# Fitting a minibinder to a fungal YCII-related protein

This site on the YCII-related domain-containing protein of *Ophiocordyceps australis* mixes greasy and charged chemistry. Its helices expose leucine, proline and methionine among arginines and glutamates, beside a strand with two consecutive glycines. A binder has to cover the nonpolar surface without leaving buried polar groups unpaired.

Target sequence: MASSIAKKYDFIVLVPDKPNAQAKRLQVRPLHMQKLTPKVESGTWKLGGAILNELPKDDNPNGFNFAGSALICVAENKDQVIQQLRDDVYATEGVWDVDNAQIYPFICATR

The starting binder has 64 residues, forming two helices, a connecting loop and a tail: QSSLDLIERFYEQQLAFVEENAEELAKDPKGYTPEYLRKQVEAAYESFLKLYKKNGGKVLFLYA

Predicted starting complex, target first:
């Protein structure tokens, strides 16, 4: 076997929150953030942030009008990206609407 | 604003959420109680602080 290591690609991801998910997102955010650090350390998630429905009034996330999350995920294919999302507490607790996530292969020019 | 400042504000803001909603959280059917969530906020804080130290004082993705 010439190589057993499959090639991985960057994917840009826009995953919307489900309707009325704000309270649940804030409730489980510590669990999400706790699990985020190993993904950042391993390079599996290269970029991440919140998508908002409107500009924030301050920098306190307890008052943000969350629309979803934006990520750069590293995987062999789109199905693996979907699985990464489904494994997250935001998906299992009903925050993320994974079925309506927009996922595209992505070439990052700068960071 | 430094990455350390953002980590500290994450900790403070998440604890404030827990305390502001403690009565409702105490009744959570999945056990996301104030005691449980305080512990998870502390664990997340420690994880990000460790990452901050390993990455030369930088941590990304606090709002993801």
């Amino acid at each position: 076997m010439a190589s057993s290591i499959a090639k991985k690609y960057d994917f840009i991801v826009l995953v919307p929150d489900k309707p009325n998910a704000q309270a649940k997102r804030l409730q489980v955010r510590p669990l999400h953030m706790q699990k985020l650090t190993p993904k950042v350390e391993s390079g599996t998630w290269k970029l991440g942030g919140a998508i908002l429905n409107e500009l924030p009034k301050d920098d306190n996330p307890n008052g943000f009008n969350f629309a979803g999350s934006a990520l750069i995920c590293v995987a062999e294919n789109k199905d693996q990206v979907i699985q990464q999302l489904r494994d997250d507490v935001y998906a299992t607790e009903g925050v993320w609407d994974v079925d309506n996530a927009q996922i595209y292969p992505f070439i990052c020019a700068t960071r | 604003q430094s990455s350390l400042d953002l980590i500290e504000r994450f900790y403070e803001q998440q604890l404030a959420f827990v305390e502001e909603n403690a009565e409702e959280l105490a009744k959570d059917p999945k056990g996301y109680t104030p005691e449980y969530l305080r512990k998870q906020v502390e664990a997340a804080y420690e994880s990000f602080l460790k990452l901050y130290k390993k990455n030369g004082g930088k941590v990304l993705f606090l709002y993801a």

All structures and outcomes here are computed predictions, untested by experiment. Each design is built on and compared with the reference, the best binder so far. Residues belong to the binder unless marked as the target's.

## Design 1

According to the prediction, histidine in place of Ala44 with serine in place of Phe61 makes the binder worse at holding the target. Ala44 sits against target Met33 and Gln34, while Phe61 covers target Val40 and the neighboring strand. The variant cannot be placed reliably, so crowding and lost nonpolar contact are only guesses.

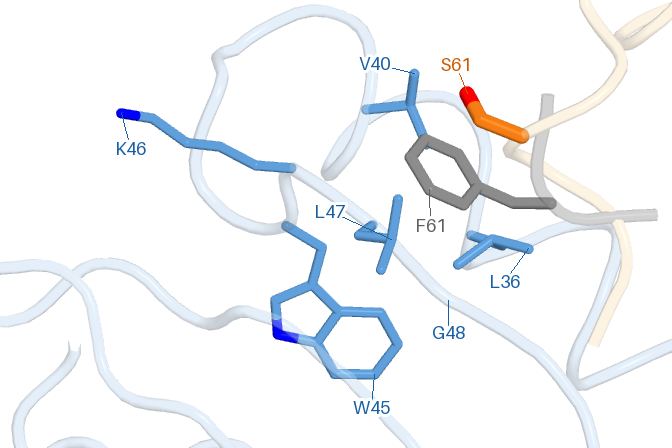
Serine (orange) in place of Phe61 (gray), overlaid on the earlier pose near target Val40 and Leu47 (blue). Throughout, dashed lines are the polar contacts of just the one model drawn; a bond that most other predictions lack is treated as absent in the text.

## Design 2

With isoleucine in place of Ala44, the predicted interaction is severely undermined. No dependable pose emerges, but this swap stands alone, and isoleucine probably exceeds the room beside target Met33 and Gln34.

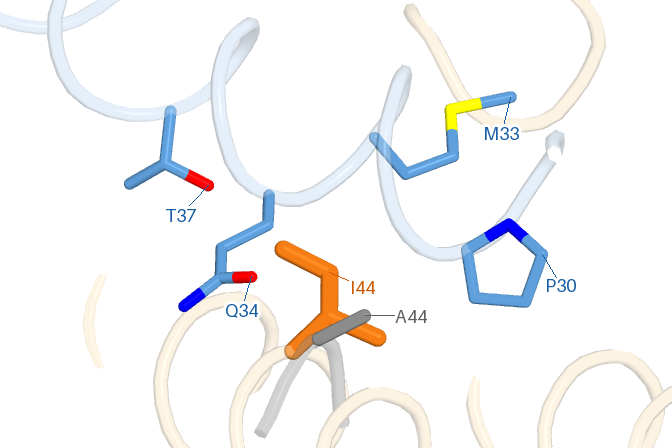
Isoleucine in place of Ala44, near target Met33 and Gln34.

## Design 3

For alanine in place of Gln13, the model expects binding to rise. This first-helix position gives up contact with target Asn60, but still touches target Pro61 and keeps its backbone hydrogen bond to target Asn62. Alanine favors helices and may preserve the useful contacts without the cost of ordering a flexible side chain. This becomes the reference.

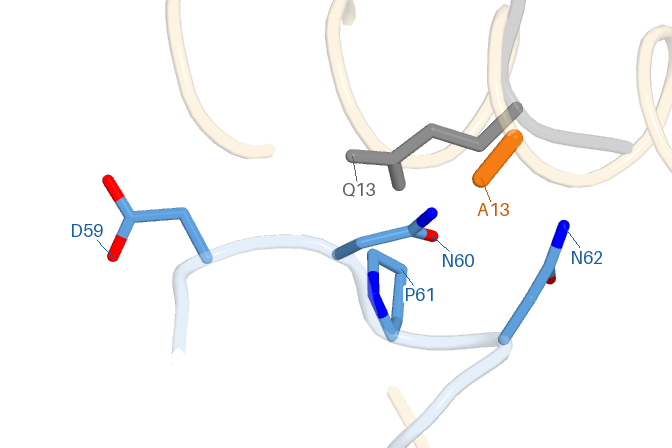
Alanine in place of Gln13, near target Asn60, Pro61 and Asn62.

## Design 4

Isoleucine in place of Leu37 and phenylalanine in place of Leu51, both on the second helix, bring a predicted loss in binding. Position 37 still only grazes the target. The new ring reaches target Glu41, but Ala43 and Ser47 lose their contacts, suggesting that the helix sits less snugly.

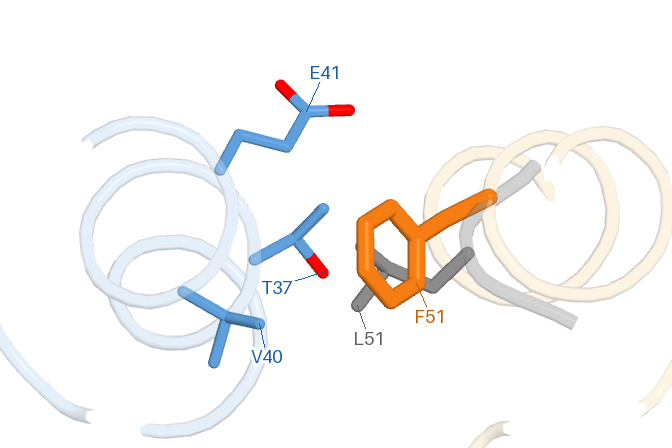
Phenylalanine in place of Leu51, near target Thr37, Val40 and Glu41.

## Design 5

If we put glutamine in place of Arg9 and glutamate in place of Tyr32, the binder is expected to bind far worse. In the connecting loop, Tyr32 lies across target Gln27, Val28 and Leu31 and hydrogen-bonds to target Glu93. Glutamate abandons that packing and brings two negative charges together. Position 9 also loses its salt bridge to target Asp59, so both swaps may contribute.

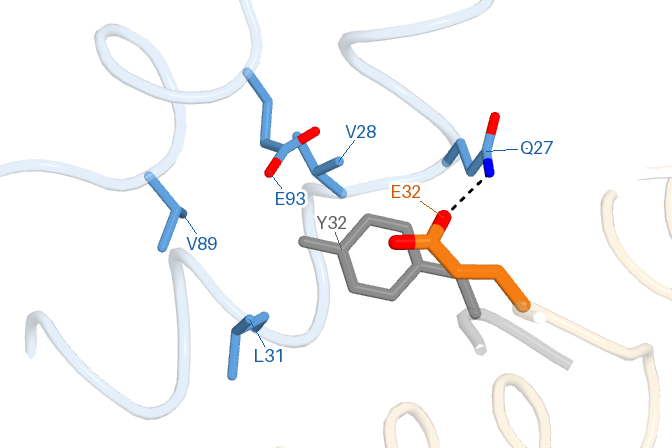
Glutamate in place of Tyr32, near target Gln27 and Glu93.

## Design 6

According to the prediction, leucine in place of Phe61 with valine in place of Ala64 leaves the binder about as good at holding the target. Leucine keeps only target Leu47 from the ring's broad footprint, while valine reaches target His32. Tyr63 regains a backbone hydrogen bond with target Ala50, so the tail may compensate by rearranging. Neither swap is kept.

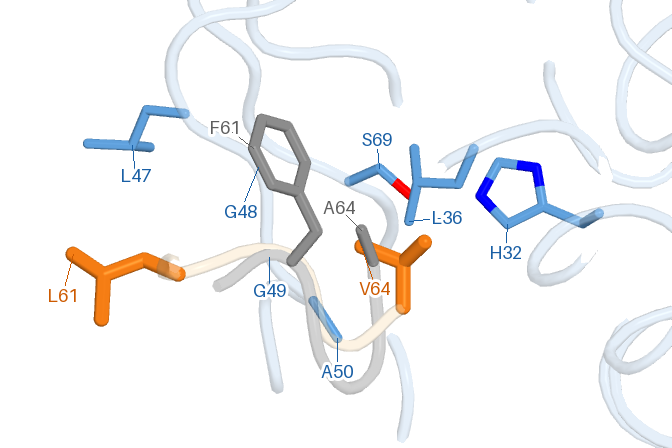
Valine in place of Ala64 and leucine in place of Phe61, near target His32 and Leu47.

## Design 7

With arginine in place of Lys30 and threonine in place of Ala64, the modelled interaction is essentially undisturbed. Arginine preserves the salt bridge to target Glu93. Threonine touches target His32 but loses the backbone hydrogen bonds to target Arg25 and Ser69. The reference stays.

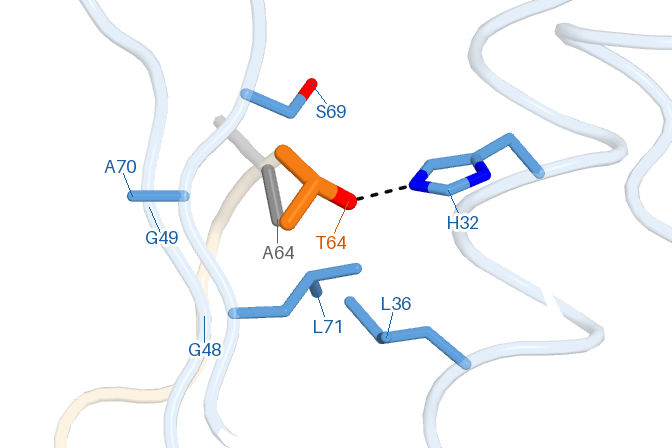
Threonine in place of Ala64, near target His32 and Ser69.

## Design 8

For leucine in place of Phe17 and histidine in place of Leu37, the model expects binding to fall sharply. Phe17 rests on target Leu26 and Gln27, whereas Leu37 only brushes the surface. Without a trustworthy pose, the contacts cannot explain the loss.

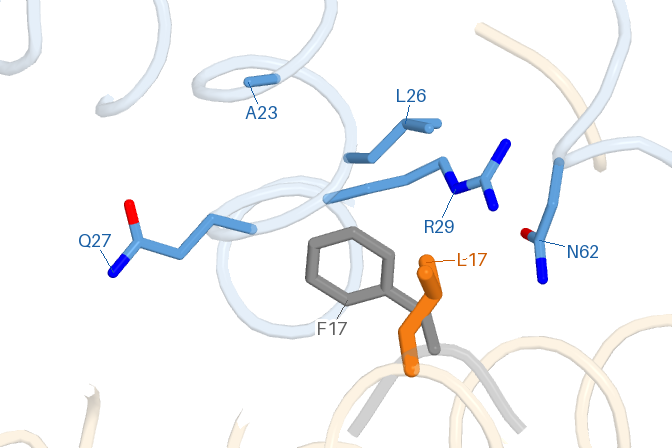
Leucine in place of Phe17, near target Leu26 and Gln27.

## Design 9

Aspartate in place of Gln14 and serine in place of Ala64 bring a predicted gain in binding. Where Gln14 hardly engages, aspartate forms a salt bridge with target Arg29. Serine keeps alanine's backbone hydrogen bonds and its fit against target Gly48 and Gly49, and adds a hydrogen bond to target His32. Either new polar pairing could explain the gain, and both swaps enter the reference.

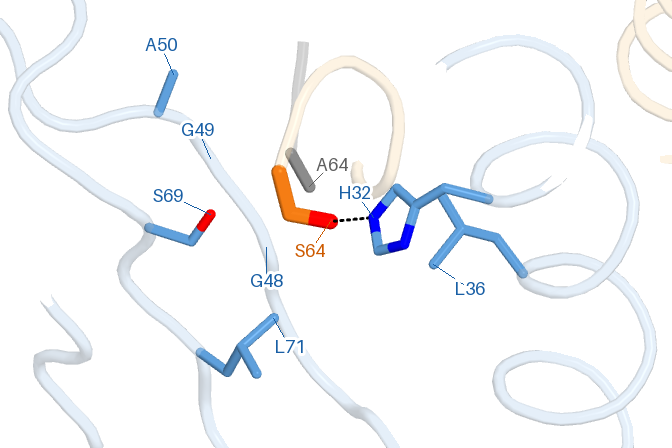
Serine in place of Ala64, near target His32, Gly48 and Gly49.

## Design 10

If we put leucine in place of Phe17 and arginine in place of Lys30, the binder is expected to bind far worse. Leucine still touches target Leu26, but both it and Tyr32 lose target Gln27. Arginine keeps its salt bridge and is tolerated in design 7, making the missing aromatic ring the likelier cause.

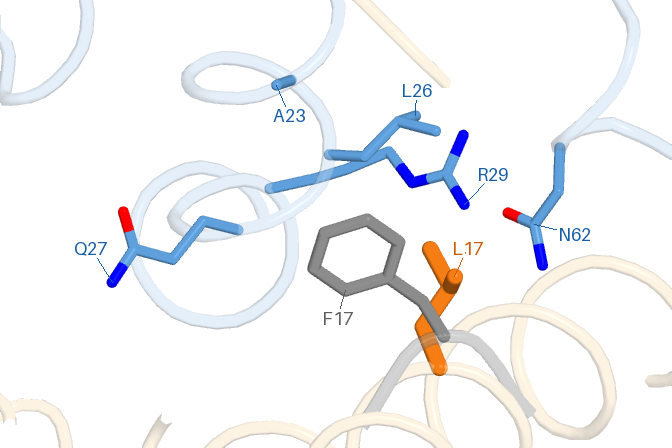
Leucine in place of Phe17, near target Leu26, Gln27 and Asn62.

## Design 11

According to the prediction, tyrosine in place of Lys30 with leucine in place of Val41 makes the binder much worse at holding the target. Tyrosine forfeits the salt bridge to target Glu93 and finds no lasting partner. Leucine, though larger than valine, makes less contact with target Pro30. Lost charge and poor fit are both plausible causes.

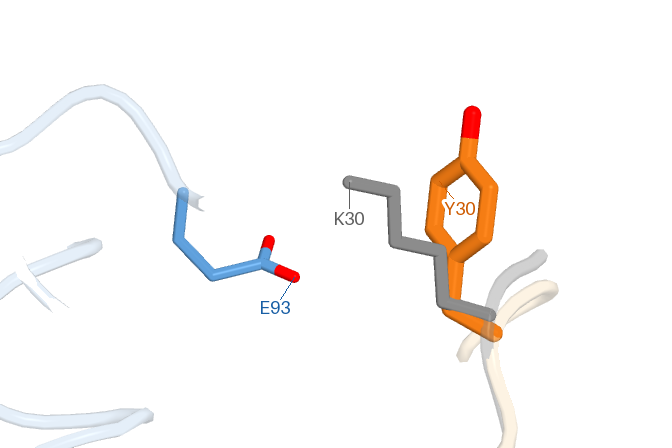
Tyrosine in place of Lys30, with target Glu93.

## Design 12

With leucine in place of Ala13 and asparagine in place of Asp28, the computed interaction is badly undermined. Leucine touches target Pro61 and Asn62, but the backbone hydrogen bond to the latter disappears. Asparagine loses Asp28's hydrogen bond to target Gln27. Either missing bond could matter.

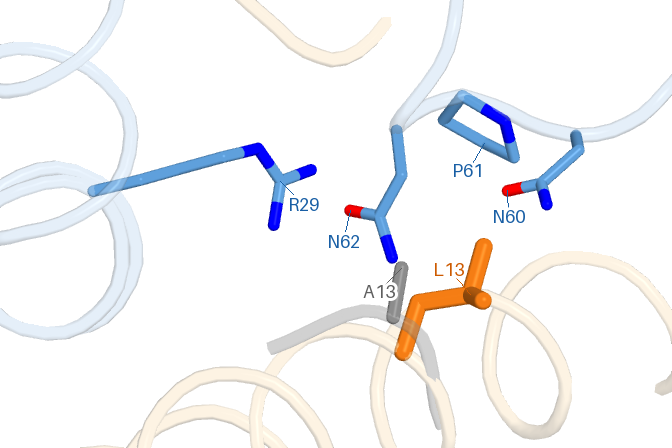
Leucine in place of Ala13, near target Pro61 and Asn62.

## Design 13

For alanine in place of both Gln40 and Val41, the model expects binding to rise. Position 40 loses a hydrogen bond to target Gln34, but both alanines touch target Pro30, and Leu37 now settles against target Leu31. Smaller side chains probably let the two helices nest more closely. This becomes the reference.

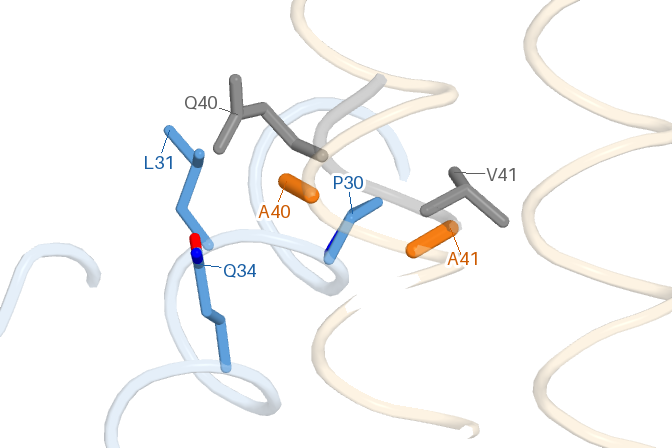
Alanines in place of Gln40 and Val41, near target Pro30, Leu31 and Gln34.

## Design 14

Isoleucine in place of Leu51 makes no appreciable difference to predicted binding. Both isomers contact target Thr37, Val40 and Glu41, so this patch seems indifferent to where the side chain branches. The reference keeps leucine.

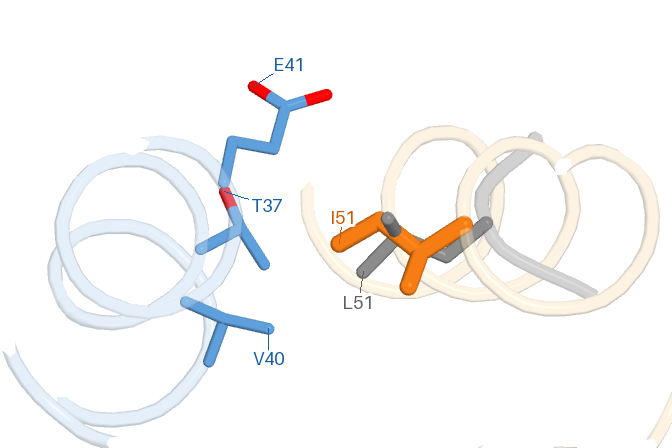
Isoleucine in place of Leu51, near target Thr37, Val40 and Glu41.

## Design 15

If we put serine in place of Leu25 and valine in place of Ala44, the binder is expected to bind about equally well. Serine largely withdraws from target Gln27, while valine adds contact with target Pro30, and these effects may cancel. Position 44 apparently accommodates valine here, one carbon smaller than design 2's isoleucine. Neither swap is kept.

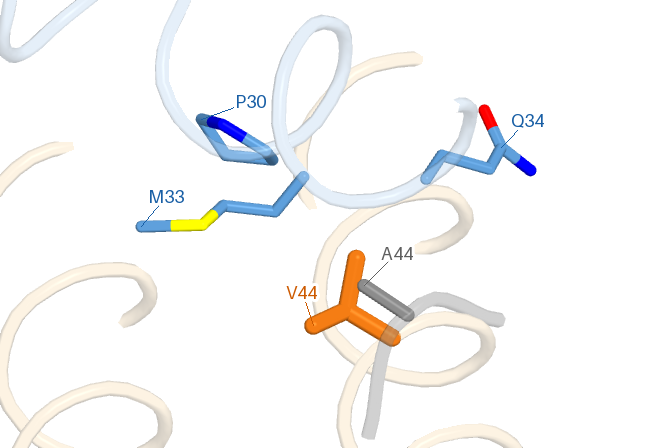
Valine in place of Ala44, near target Pro30, Met33 and Gln34.

## Design 16

According to the prediction, arginine in place of Lys50 makes the binder no better or worse at holding the target. Lysine has no stable partner, whereas arginine forms a salt bridge with target Glu41. An exposed ion pair competes with water, which may explain why it earns nothing. The reference stays.

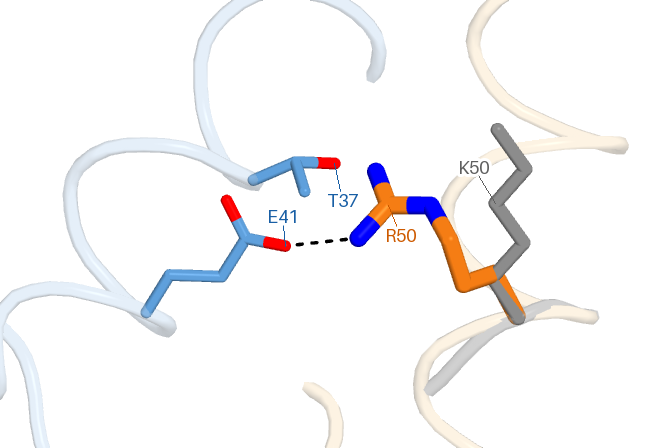
Arginine in place of Lys50, near target Thr37 and Glu41.

## Design 17

With valine in place of Ala13 and asparagine in place of Leu37, the predicted interaction is severely undermined. Asparagine loses the nonpolar contact with target Leu31. Valine, like leucine earlier, loses the backbone hydrogen bond to target Asn62. Glutamine and alanine both keep it, so branching at position 13 may matter more than length, though neither branched swap is tested alone.

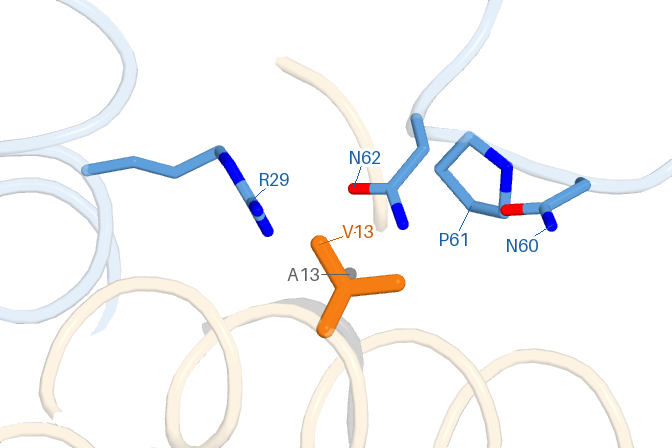
Valine in place of Ala13, near target Pro61 and Asn62.

## The final binder

Design 13 is the best overall, with a confidently modelled interface and far better predicted binding than the start. It carries alanine in place of Gln13, Gln40 and Val41, aspartate in place of Gln14, and serine in place of Ala64.

Final sequence: QSSLDLIERFYEADLAFVEENAEELAKDPKGYTPEYLRKAAEAAYESFLKLYKKNGGKVLFLYS

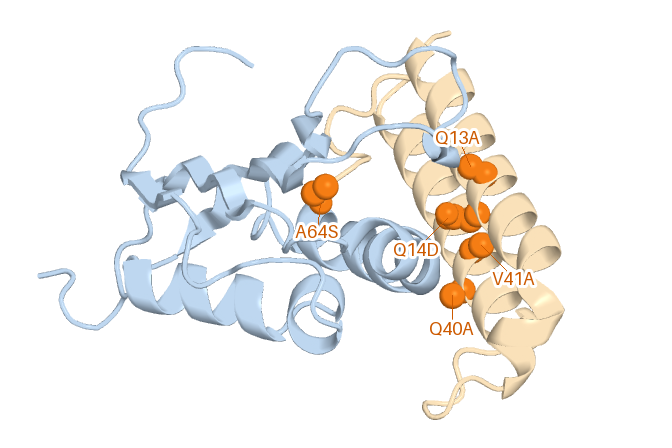
The final complex, with the target pale blue, the binder pale orange and the changed side chains as orange spheres.

## What this target wants

The predictions favor small side chains where the proteins meet closely: alanine at 13 against target Pro61, and at 40 and 41 against target Pro30. Position 44 takes alanine or valine. Larger nonpolar groups surround these points, with Phe17 on target Leu26, Tyr32 and Leu37 on target Leu31, Phe48 on target Met33, and leucine or isoleucine at 51.

The favored polar groups have specific partners: Asp14 with target Arg29, Asp28 with target Gln27, a positive charge at 30 with target Glu93, and Ser64 with target His32. An extra salt bridge from position 50 brings no predicted benefit.

Most swaps come in pairs, so individual blame is tentative, but the predictions argue against isoleucine at 44, branched side chains at 13, polar ones at 37, loss of the charge at 30, and removal of the aromatic rings at 17 and 32.